Mutations in a nanobody designed against an ACT domain-containing protein

Target, an ACT domain-containing protein from Acidobacteriota: MAVTKQLSIMLENRGGAFALLCSKFAEKAINILGLMVPDQTGVAPVRLVVSSHEAAKKTLDDLNLKFSEEDVLLVQLSDRPGALGKLTRKLADRDIDLKYAYGTILKGAGRATVVLAVSDIEGAEKIAR

Starting nanobody, numbered sequentially along its chain: QVQLVESGGGLVQAGGSLRLSCAASGSTFTIIAMGWYRQAPGKERELVAAITSGGGTVYADSVKGRFTISRDNAKNTVYLQMNSLKPEDTAVYYCNFLINVLSGGFGMWRFYWGKGTPVTVSS

A model of the two together, with the target as the first chain:
């Protein structure tokens, strides 16, 4: 479990700008560790955690795409039922709000990579050890 | 585990058409983006067209109006319809998919590249 940077970008999944961003990341071999693409445009940003954060920021600047940055937790969880709920409970016991979480669980993998946005990143890091 | 299979390349006269396809096979995965790139001898690989799961597209200026990217979600396949081909379209064409797969016991979003399919446009 580690504190890392998330990029949030107001893009439409149906718009050409997101397609272009994905193509530029492919060209620059920037790996995507976490990705959230909203179903509806203009409601929530595209959120991503990448292997080369500064390279991703430069790519966004070169494309004239506005973005924000946020500290998040990158967490390795068992894919067993209740794993996220257990972590969420530990956060709540410390008065740490979970703002949102996203990630990918592959069937049969036994583990999931999850991104957590929390109200107190330093407090959450101590719990996550 | 994930294999990309390209087809549809070949030799064609200027003004002609080709349809490239690229299918992703393997077990459980999620595809968020697909694209076509090309590389001519002595040149760098360049974007031709890309499409996202939401239907967003982008085209290189040099192919707008002549090439059309599309996808078949049921077959995990991306297509490139290439019309009004020109000699400068001669290149090796590569497909690329952004896929969530298991890697090292973790789910990851990774770019996968095809091996390439040559396209030659003669005058």
């Amino acid at each position: 479990m580690a504190v890392t940077k998330q990029l949030s970008i107001m893009l439409e999944n149906r718009g050409g700008a997101f397609a272009l961003l994905c193509s530029k990341f492919a060209e620059k071999a920037i790996n995507i560790l976490g990705l959230m693409v909203p179903d509806q445009t203009g409601v929530a940003p595209v959120r991503l955690v990448v292997s080369s954060h500064e390279a991703a920021k430069k790519t966004l600047d070169d494309l004239n795409l506005k973005f924000s940055e946020e500290d998040v937790l990158l967490v390795q969880l068992s894919d067993r039922p209740g794993a996220l709920g257990k972590l969420t409970r530990k956060l709540a016991d410390r008065d740490i709000d979970l703002k949102y979480a996203y990630g990918t669980i592959l069937k049969g993998a036994g583990r999931a990579t999850v991104v957590l946005a929390v109200s107190d990143i330093e407090g959450a890091e101590k719990i996550a050890r | 585990q994930v294999q990309l299979v390209e087809s549809g390349g070949g030799l064609v006269q200027a003004g002609g058409s080709l349809r490239l396809s690229c299918a992703a096979s393997g077990s459980t995965f999620t595809i968020i983006a697909m694209g076509w790139y090309r590389q001519a001898p002595g040149k760098e690989r360049e974007l031709v067209a890309a499409i996202t799961s939401g239907g967003g597209t982008v085209y290189a200026d040099s192919v707008k109006g002549r090439f059309t990217i599309s996808r078949d979600n049921a077959k995990n396949t991306v297509y490139l319809q290439m019309n009004s081909l020109k000699p400068e379209d001669t290149a090796v064409y590569y497909c690329n998919f952004l896929i969530n797969v298991l890697s090292g016991g973790f789910g990851m979003w990774r770019f996968y590249w095809g091996k390439g399919t040559p396209v030659t446009v003669s005058s």

All structures and outcomes described here were computed, and none was measured in an experiment.

(1) N100R was predicted to leave binding about unchanged from the starting design, which remained the baseline. In CDR3, Asn100 had hydrogen-bonded to target Thr104, whereas Arg100 formed a salt bridge with target Asp39. The pose shifted, and gains and losses elsewhere may have cancelled out.

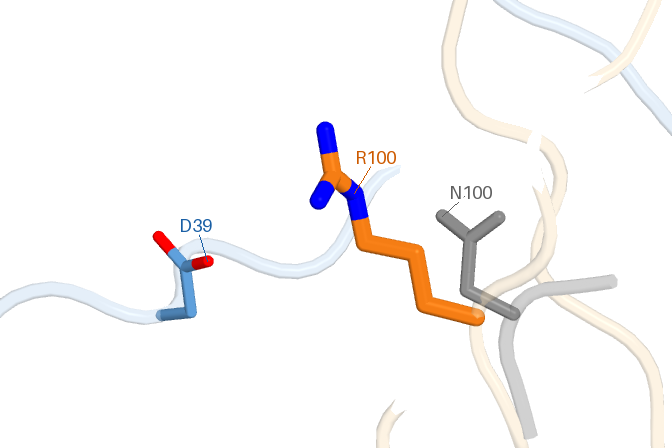
N100R near target Asp39, with the old binder superimposed on the new pose (old side chain gray, new orange, target residues blue). Each close-up shows one of several predicted models, with close polar atoms joined by dashes; the text goes by what most predictions agree on, which may be fewer bonds.

(2) G56Q, N100I, L102I and F111M together were computed to be unfavorable. In the baseline, Gly56 of CDR2 lay near target Arg14, while in CDR3 Asn100 bonded to target Thr104, Leu102 touched target Ala109, and Phe111 rested on target Cys22, Phe25 and Ala26. The variant could not be placed reliably, leaving the cause unresolved.

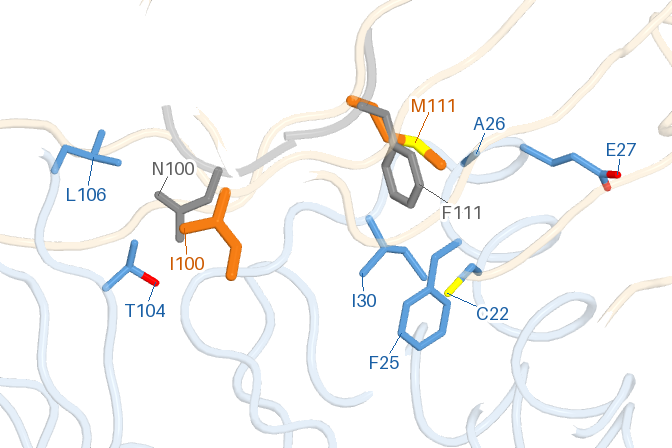
F111M and N100I overlaid on the baseline pose, near target Phe25, Ala26 and Thr104.

(3) Pairing T52F with L98F was predicted to weaken binding. Thr52 of CDR2 had hydrogen-bonded to target Asn13 and packed against target Phe18 and Ala19, and Leu98 of CDR3 had met target Ile32. No dependable pose emerged, possibly because a phenyl ring was too bulky at one or both sites.

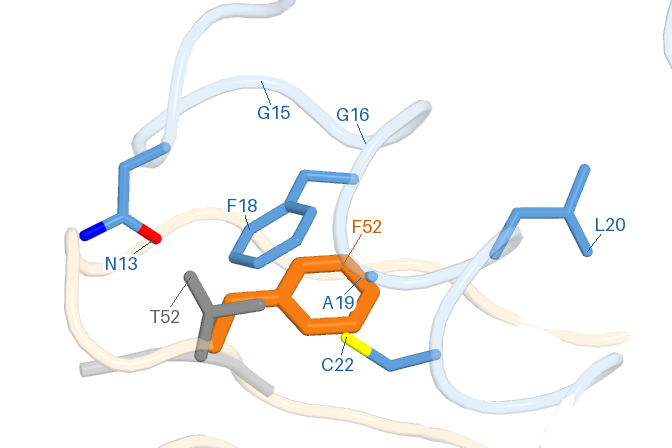
T52F overlaid on the baseline pose, near target Asn13, Phe18 and Ala19.

(4) A33F, L102D, F106P and W109F were together predicted to strengthen binding greatly, giving a new baseline. In CDR1, Ala33 had reached only target Cys22, but Phe33 also covered Ala19 and Ser23 of the same helix. Phe109 kept the tryptophan's backbone hydrogen bond with target Ile32 and its contact with target Leu35. Asp102 and Pro106 only grazed the target, giving up packing against its Ala109 and Gln76, respectively. Fuller coverage of the helix was a plausible source of the gain, although no mutation was isolated.

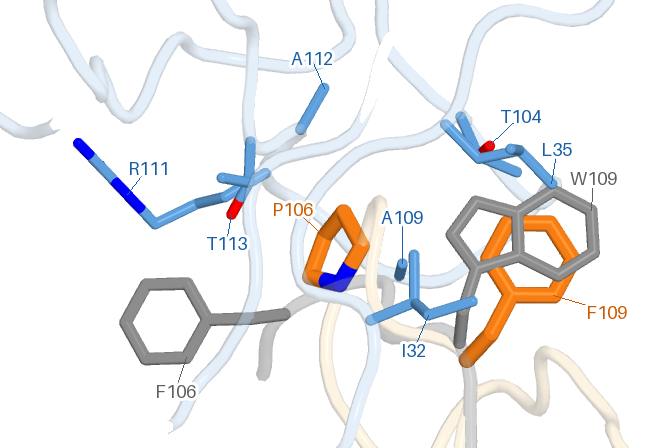
W109F and F106P near target Ile32, Leu35, Thr104 and Thr113.

(5) The combination of G56P and N100F was computed to be strongly unfavorable. In the new baseline, Gly56 made a backbone hydrogen bond with target Arg14, and Asn100 lay against target Thr104 and Leu106. The variant's pose was uncertain. Proline, which is rigid and has no amide hydrogen, may have disrupted CDR2, or Phe100 may have been too large.

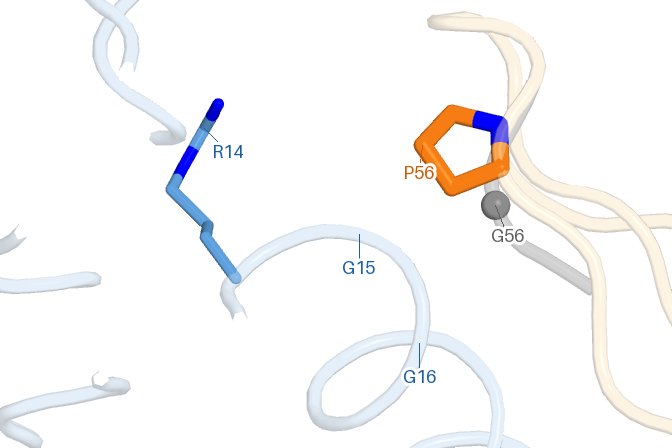
G56P beside target Arg14, Gly15 and Gly16.

(6) P106Q made essentially no difference to predicted binding and was not retained. Pro106 had only brushed target Thr104 and Thr113, and Gln106 made no persistent contact, suggesting that this side chain contributed little.

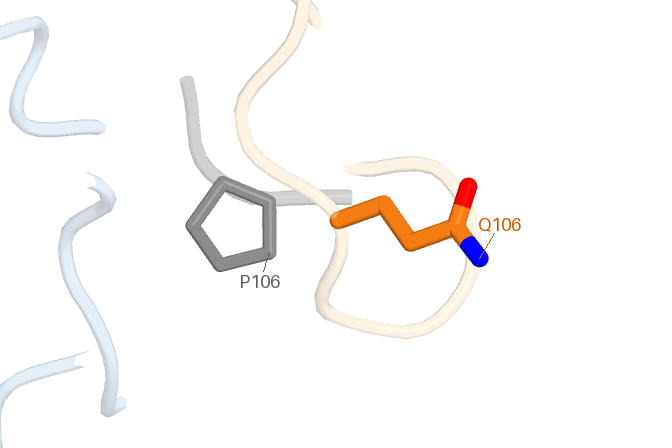
P106Q, with the old binder superimposed on the new pose and no target residue close enough to draw.

(7) N100P with M108V was computed to be favorable and became the baseline. Pro100 kept the asparagine's contact with target Leu106 but not with Thr104. Met108 had touched only target Leu33, whereas Val108 also reached target Thr104 and Thr113. Either this wider packing or a stiffening of CDR3 by proline could have helped.

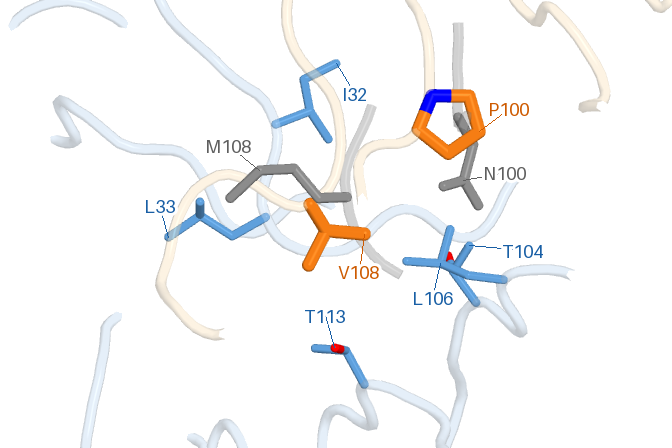
M108V and N100P near target Leu33, Thr104, Leu106 and Thr113.

(8) D102Y was computed to be roughly neutral, and the baseline stood. In that baseline, Asp102 touched target Ala109 and formed a salt bridge with target Arg111. The tyrosine kept the Ala109 contact and exchanged the salt bridge for packing against target Leu106, apparently an even trade.

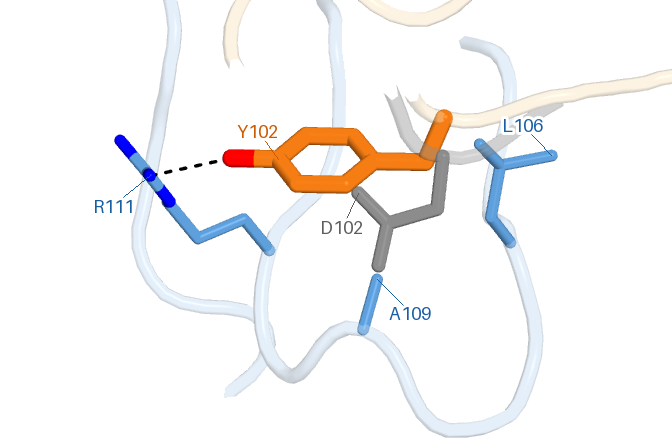
D102Y beside target Leu106, Ala109 and Arg111.

(9) I32F, T52I, P106I and F109V were jointly predicted to weaken binding markedly. Binder Phe32 added target Cys22 and Val37 to the isoleucine's contacts, and Ile52 added target Asn13. However, Ile106 lost the proline's contact with target Leu33, and Val109 lacked the phenylalanine's backbone hydrogen bond with target Ile32 and its packing on target Thr104. A loosened CDR3 may have outweighed the added contacts.

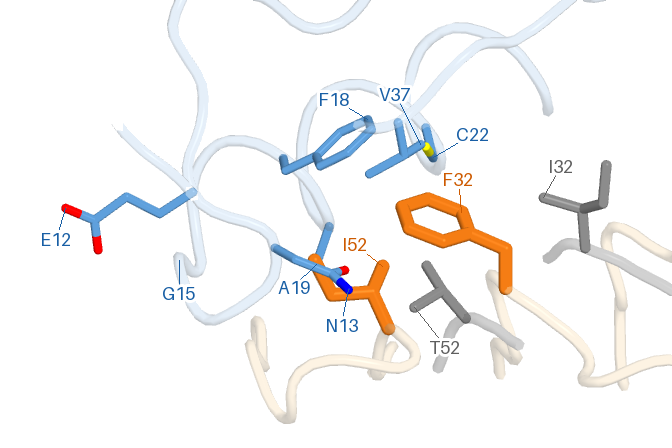
T52I and I32F near target Asn13, Phe18, Cys22 and Val37.

(10) F33T combined with V101A was computed to be unfavorable. Thr33 retained target Cys22 but no longer covered Ala19 and Ser23 on that helix. Since binder residue 101 merely skimmed target Leu106 as either valine or alanine, loss of the ring seemed the likelier cause.

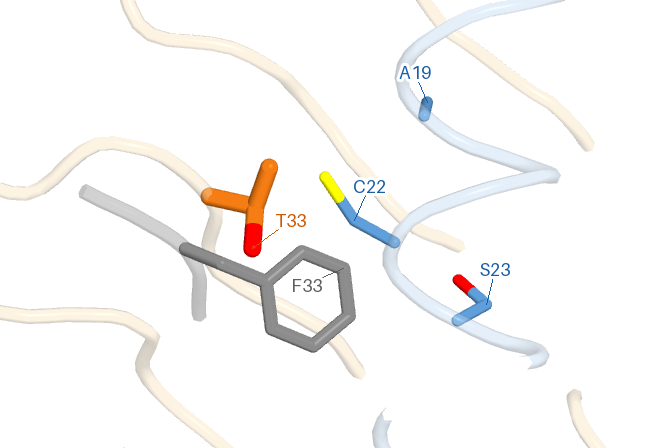
F33T against target Ala19, Cys22 and Ser23.

(11) Predicted binding was about the same after T52V, which was not carried forward. Valine, similar to threonine in shape, packed against the same target residues, Phe18 and Ala19. The hydroxyl therefore appeared dispensable in this baseline.

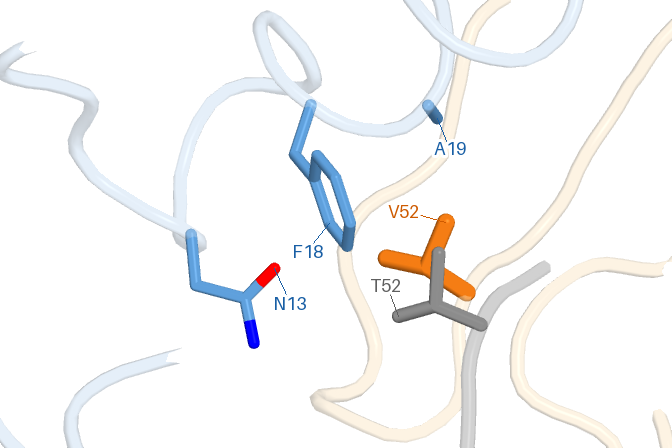
T52V beside target Asn13, Phe18 and Ala19.

(12) T52F, P100H, R110D and F111I together were predicted to weaken binding severely, and no reliable pose was obtained. The mutations enlarged residues lying against target Phe18 and Leu106, reversed the charge of Arg110 beside target Asn31, and removed the Phe111 ring from target Phe25, Ala26 and Ile30. Their effects could not be separated, although both variants carrying Phe52 had now fared poorly.

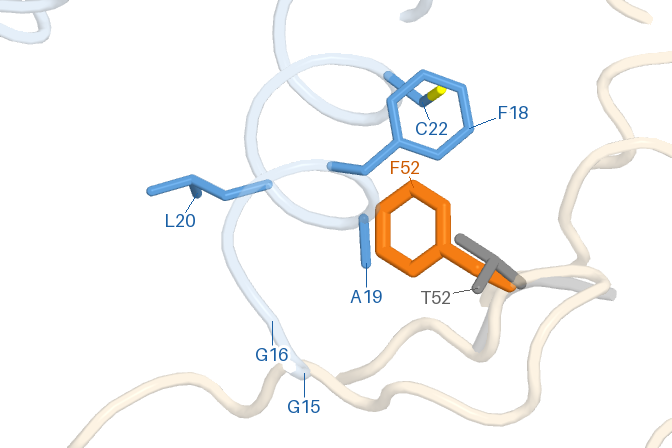
T52F overlaid on the baseline pose, near target Phe18, Ala19 and Cys22.

(13) The set V101A, D102E, R110Y and F111Y was computed to be unfavorable. Ala101 stayed peripheral, and Tyr110 touched target Asn31 as the arginine had. Glu102 lost the aspartate's contacts with target Ala109 and Arg111. Tyr111 gained a hydrogen bond to the backbone of target Cys22 but lost target Ile30. These losses may have mattered, as may the cost of placing a hydroxyl in a largely nonpolar site.

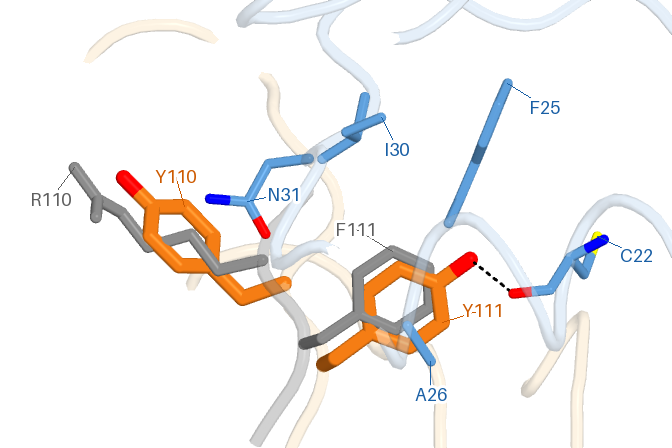
F111Y and R110Y near target Cys22, Phe25, Ile30 and Asn31.

(14) A large loss of binding was predicted for T57V, P100F, D102S and F111I combined. Thr57 of CDR2 had made only marginal contact, near target Gly15. The other mutations put a large ring beside target Leu106, removed the charge paired with target Arg111, and took the aromatic ring away from target Phe25. Without a trustworthy pose, none could be singled out.

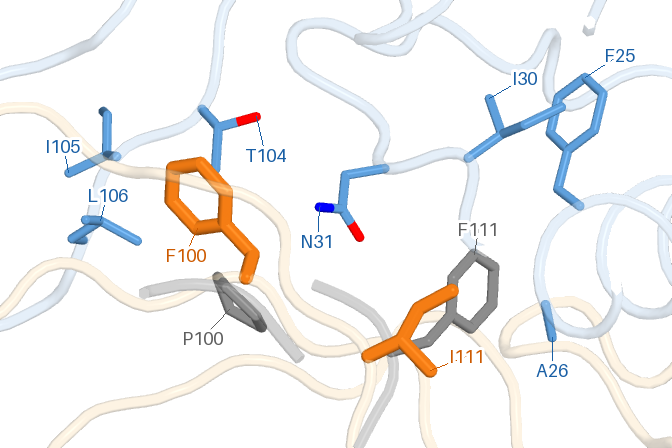
F111I and P100F overlaid on the baseline pose, near target Phe25, Ile30 and Leu106.

(15) V108Q was predicted to strengthen binding and was adopted as the baseline. Val108 had offered only packing, against target Leu33, Thr104 and Thr113. The Gln108 side chain hydrogen-bonded to the backbone of target Leu35, Tyr102 and Thr113, while its own backbone paired with target Leu33. The amide, which can both donate and accept hydrogen bonds, probably anchored CDR3 to these strands as valine or methionine could not.

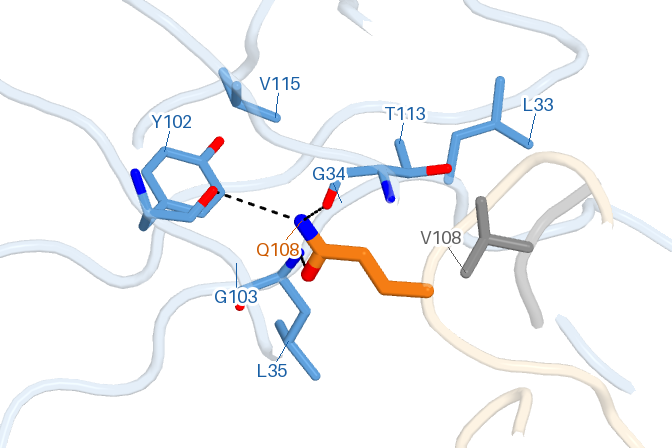
V108Q among target Leu33, Gly34, Leu35, Tyr102 and Thr113.

(16) Q108W was computed to be unfavorable. Trp108 kept contact with target Leu33 but otherwise lay against target Asn31 and Ser51, and all of the glutamine's hydrogen bonds were lost. This supported the inference that the site rewarded polar fit over bulk.

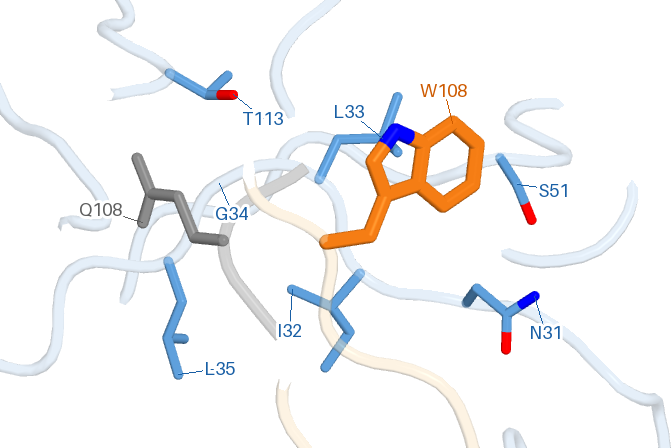
Q108W near target Asn31, Leu33, Ser51 and Thr113.

(17) N96G was predicted to weaken binding sharply. Asn96, at the base of CDR3, had only grazed target Ala26, and Gly96 made no stable contact, so direct contacts did not explain the effect. Further along the loop, Gly107 lost its hydrogen bond to target Thr113, and Gln108 lost those to target Leu33 and Leu35. The asparagine may have supported the loop's conformation.

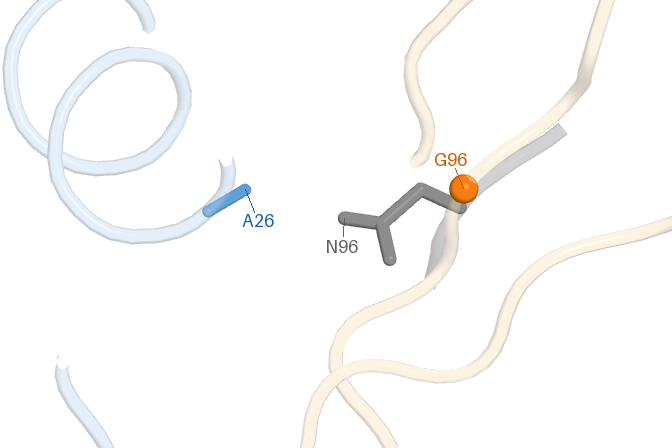
N96G near target Ala26.

The best design was variant 15, which differed from the start by A33F, N100P, L102D, F106P, M108Q and W109F. It had a confidently modelled interface and was predicted to bind far more strongly than the starting nanobody.

Final sequence: QVQLVESGGGLVQAGGSLRLSCAASGSTFTIIFMGWYRQAPGKERELVAAITSGGGTVYADSVKGRFTISRDNAKNTVYLQMNSLKPEDTAVYYCNFLIPVDSGGPGQFRFYWGKGTPVTVSS

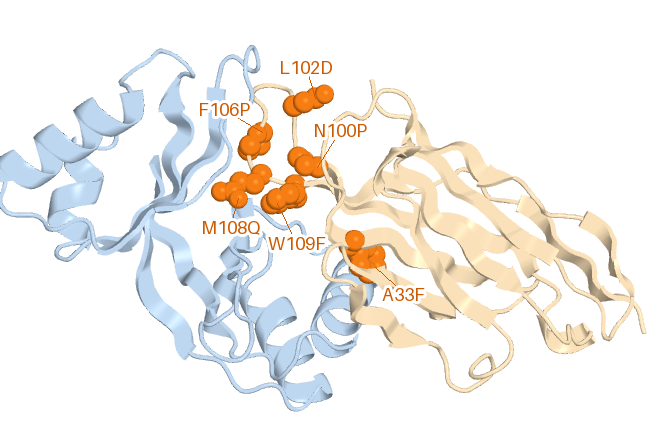
The final complex, with the target pale blue, the binder pale orange and side chains that differ from the start as orange spheres.

Overall, the predictions favored a binder that covered the target helix from Phe18 to Glu27 with mostly nonpolar side chains. Binder Phe33 and Phe111 supplied aromatic rings, supported by binder Ile32, Val58 and the framework residues Tyr37, Leu47 and Trp113. Position 52 suited a small branched residue, threonine or valine.

At the neighboring target strands, the predictions favored hydrogen bonds from CDR3 to the target backbone. Gln108 had the clearest support, and it was flanked by Gly107 bonding to target Thr113 and Phe109 pairing with target Ile32. Proline was accommodated at binder position 100, while position 102 tolerated aspartate or tyrosine and position 106 proline or glutamine.

The clearest changes to avoid were glycine at binder position 96 and tryptophan at 108, each computed to be unfavorable on its own. Aromatic residues at 52 or 100, replacement of Gly56 or Phe111, threonine at 33 and valine at 109 were also disfavored, though only in combination with other mutations.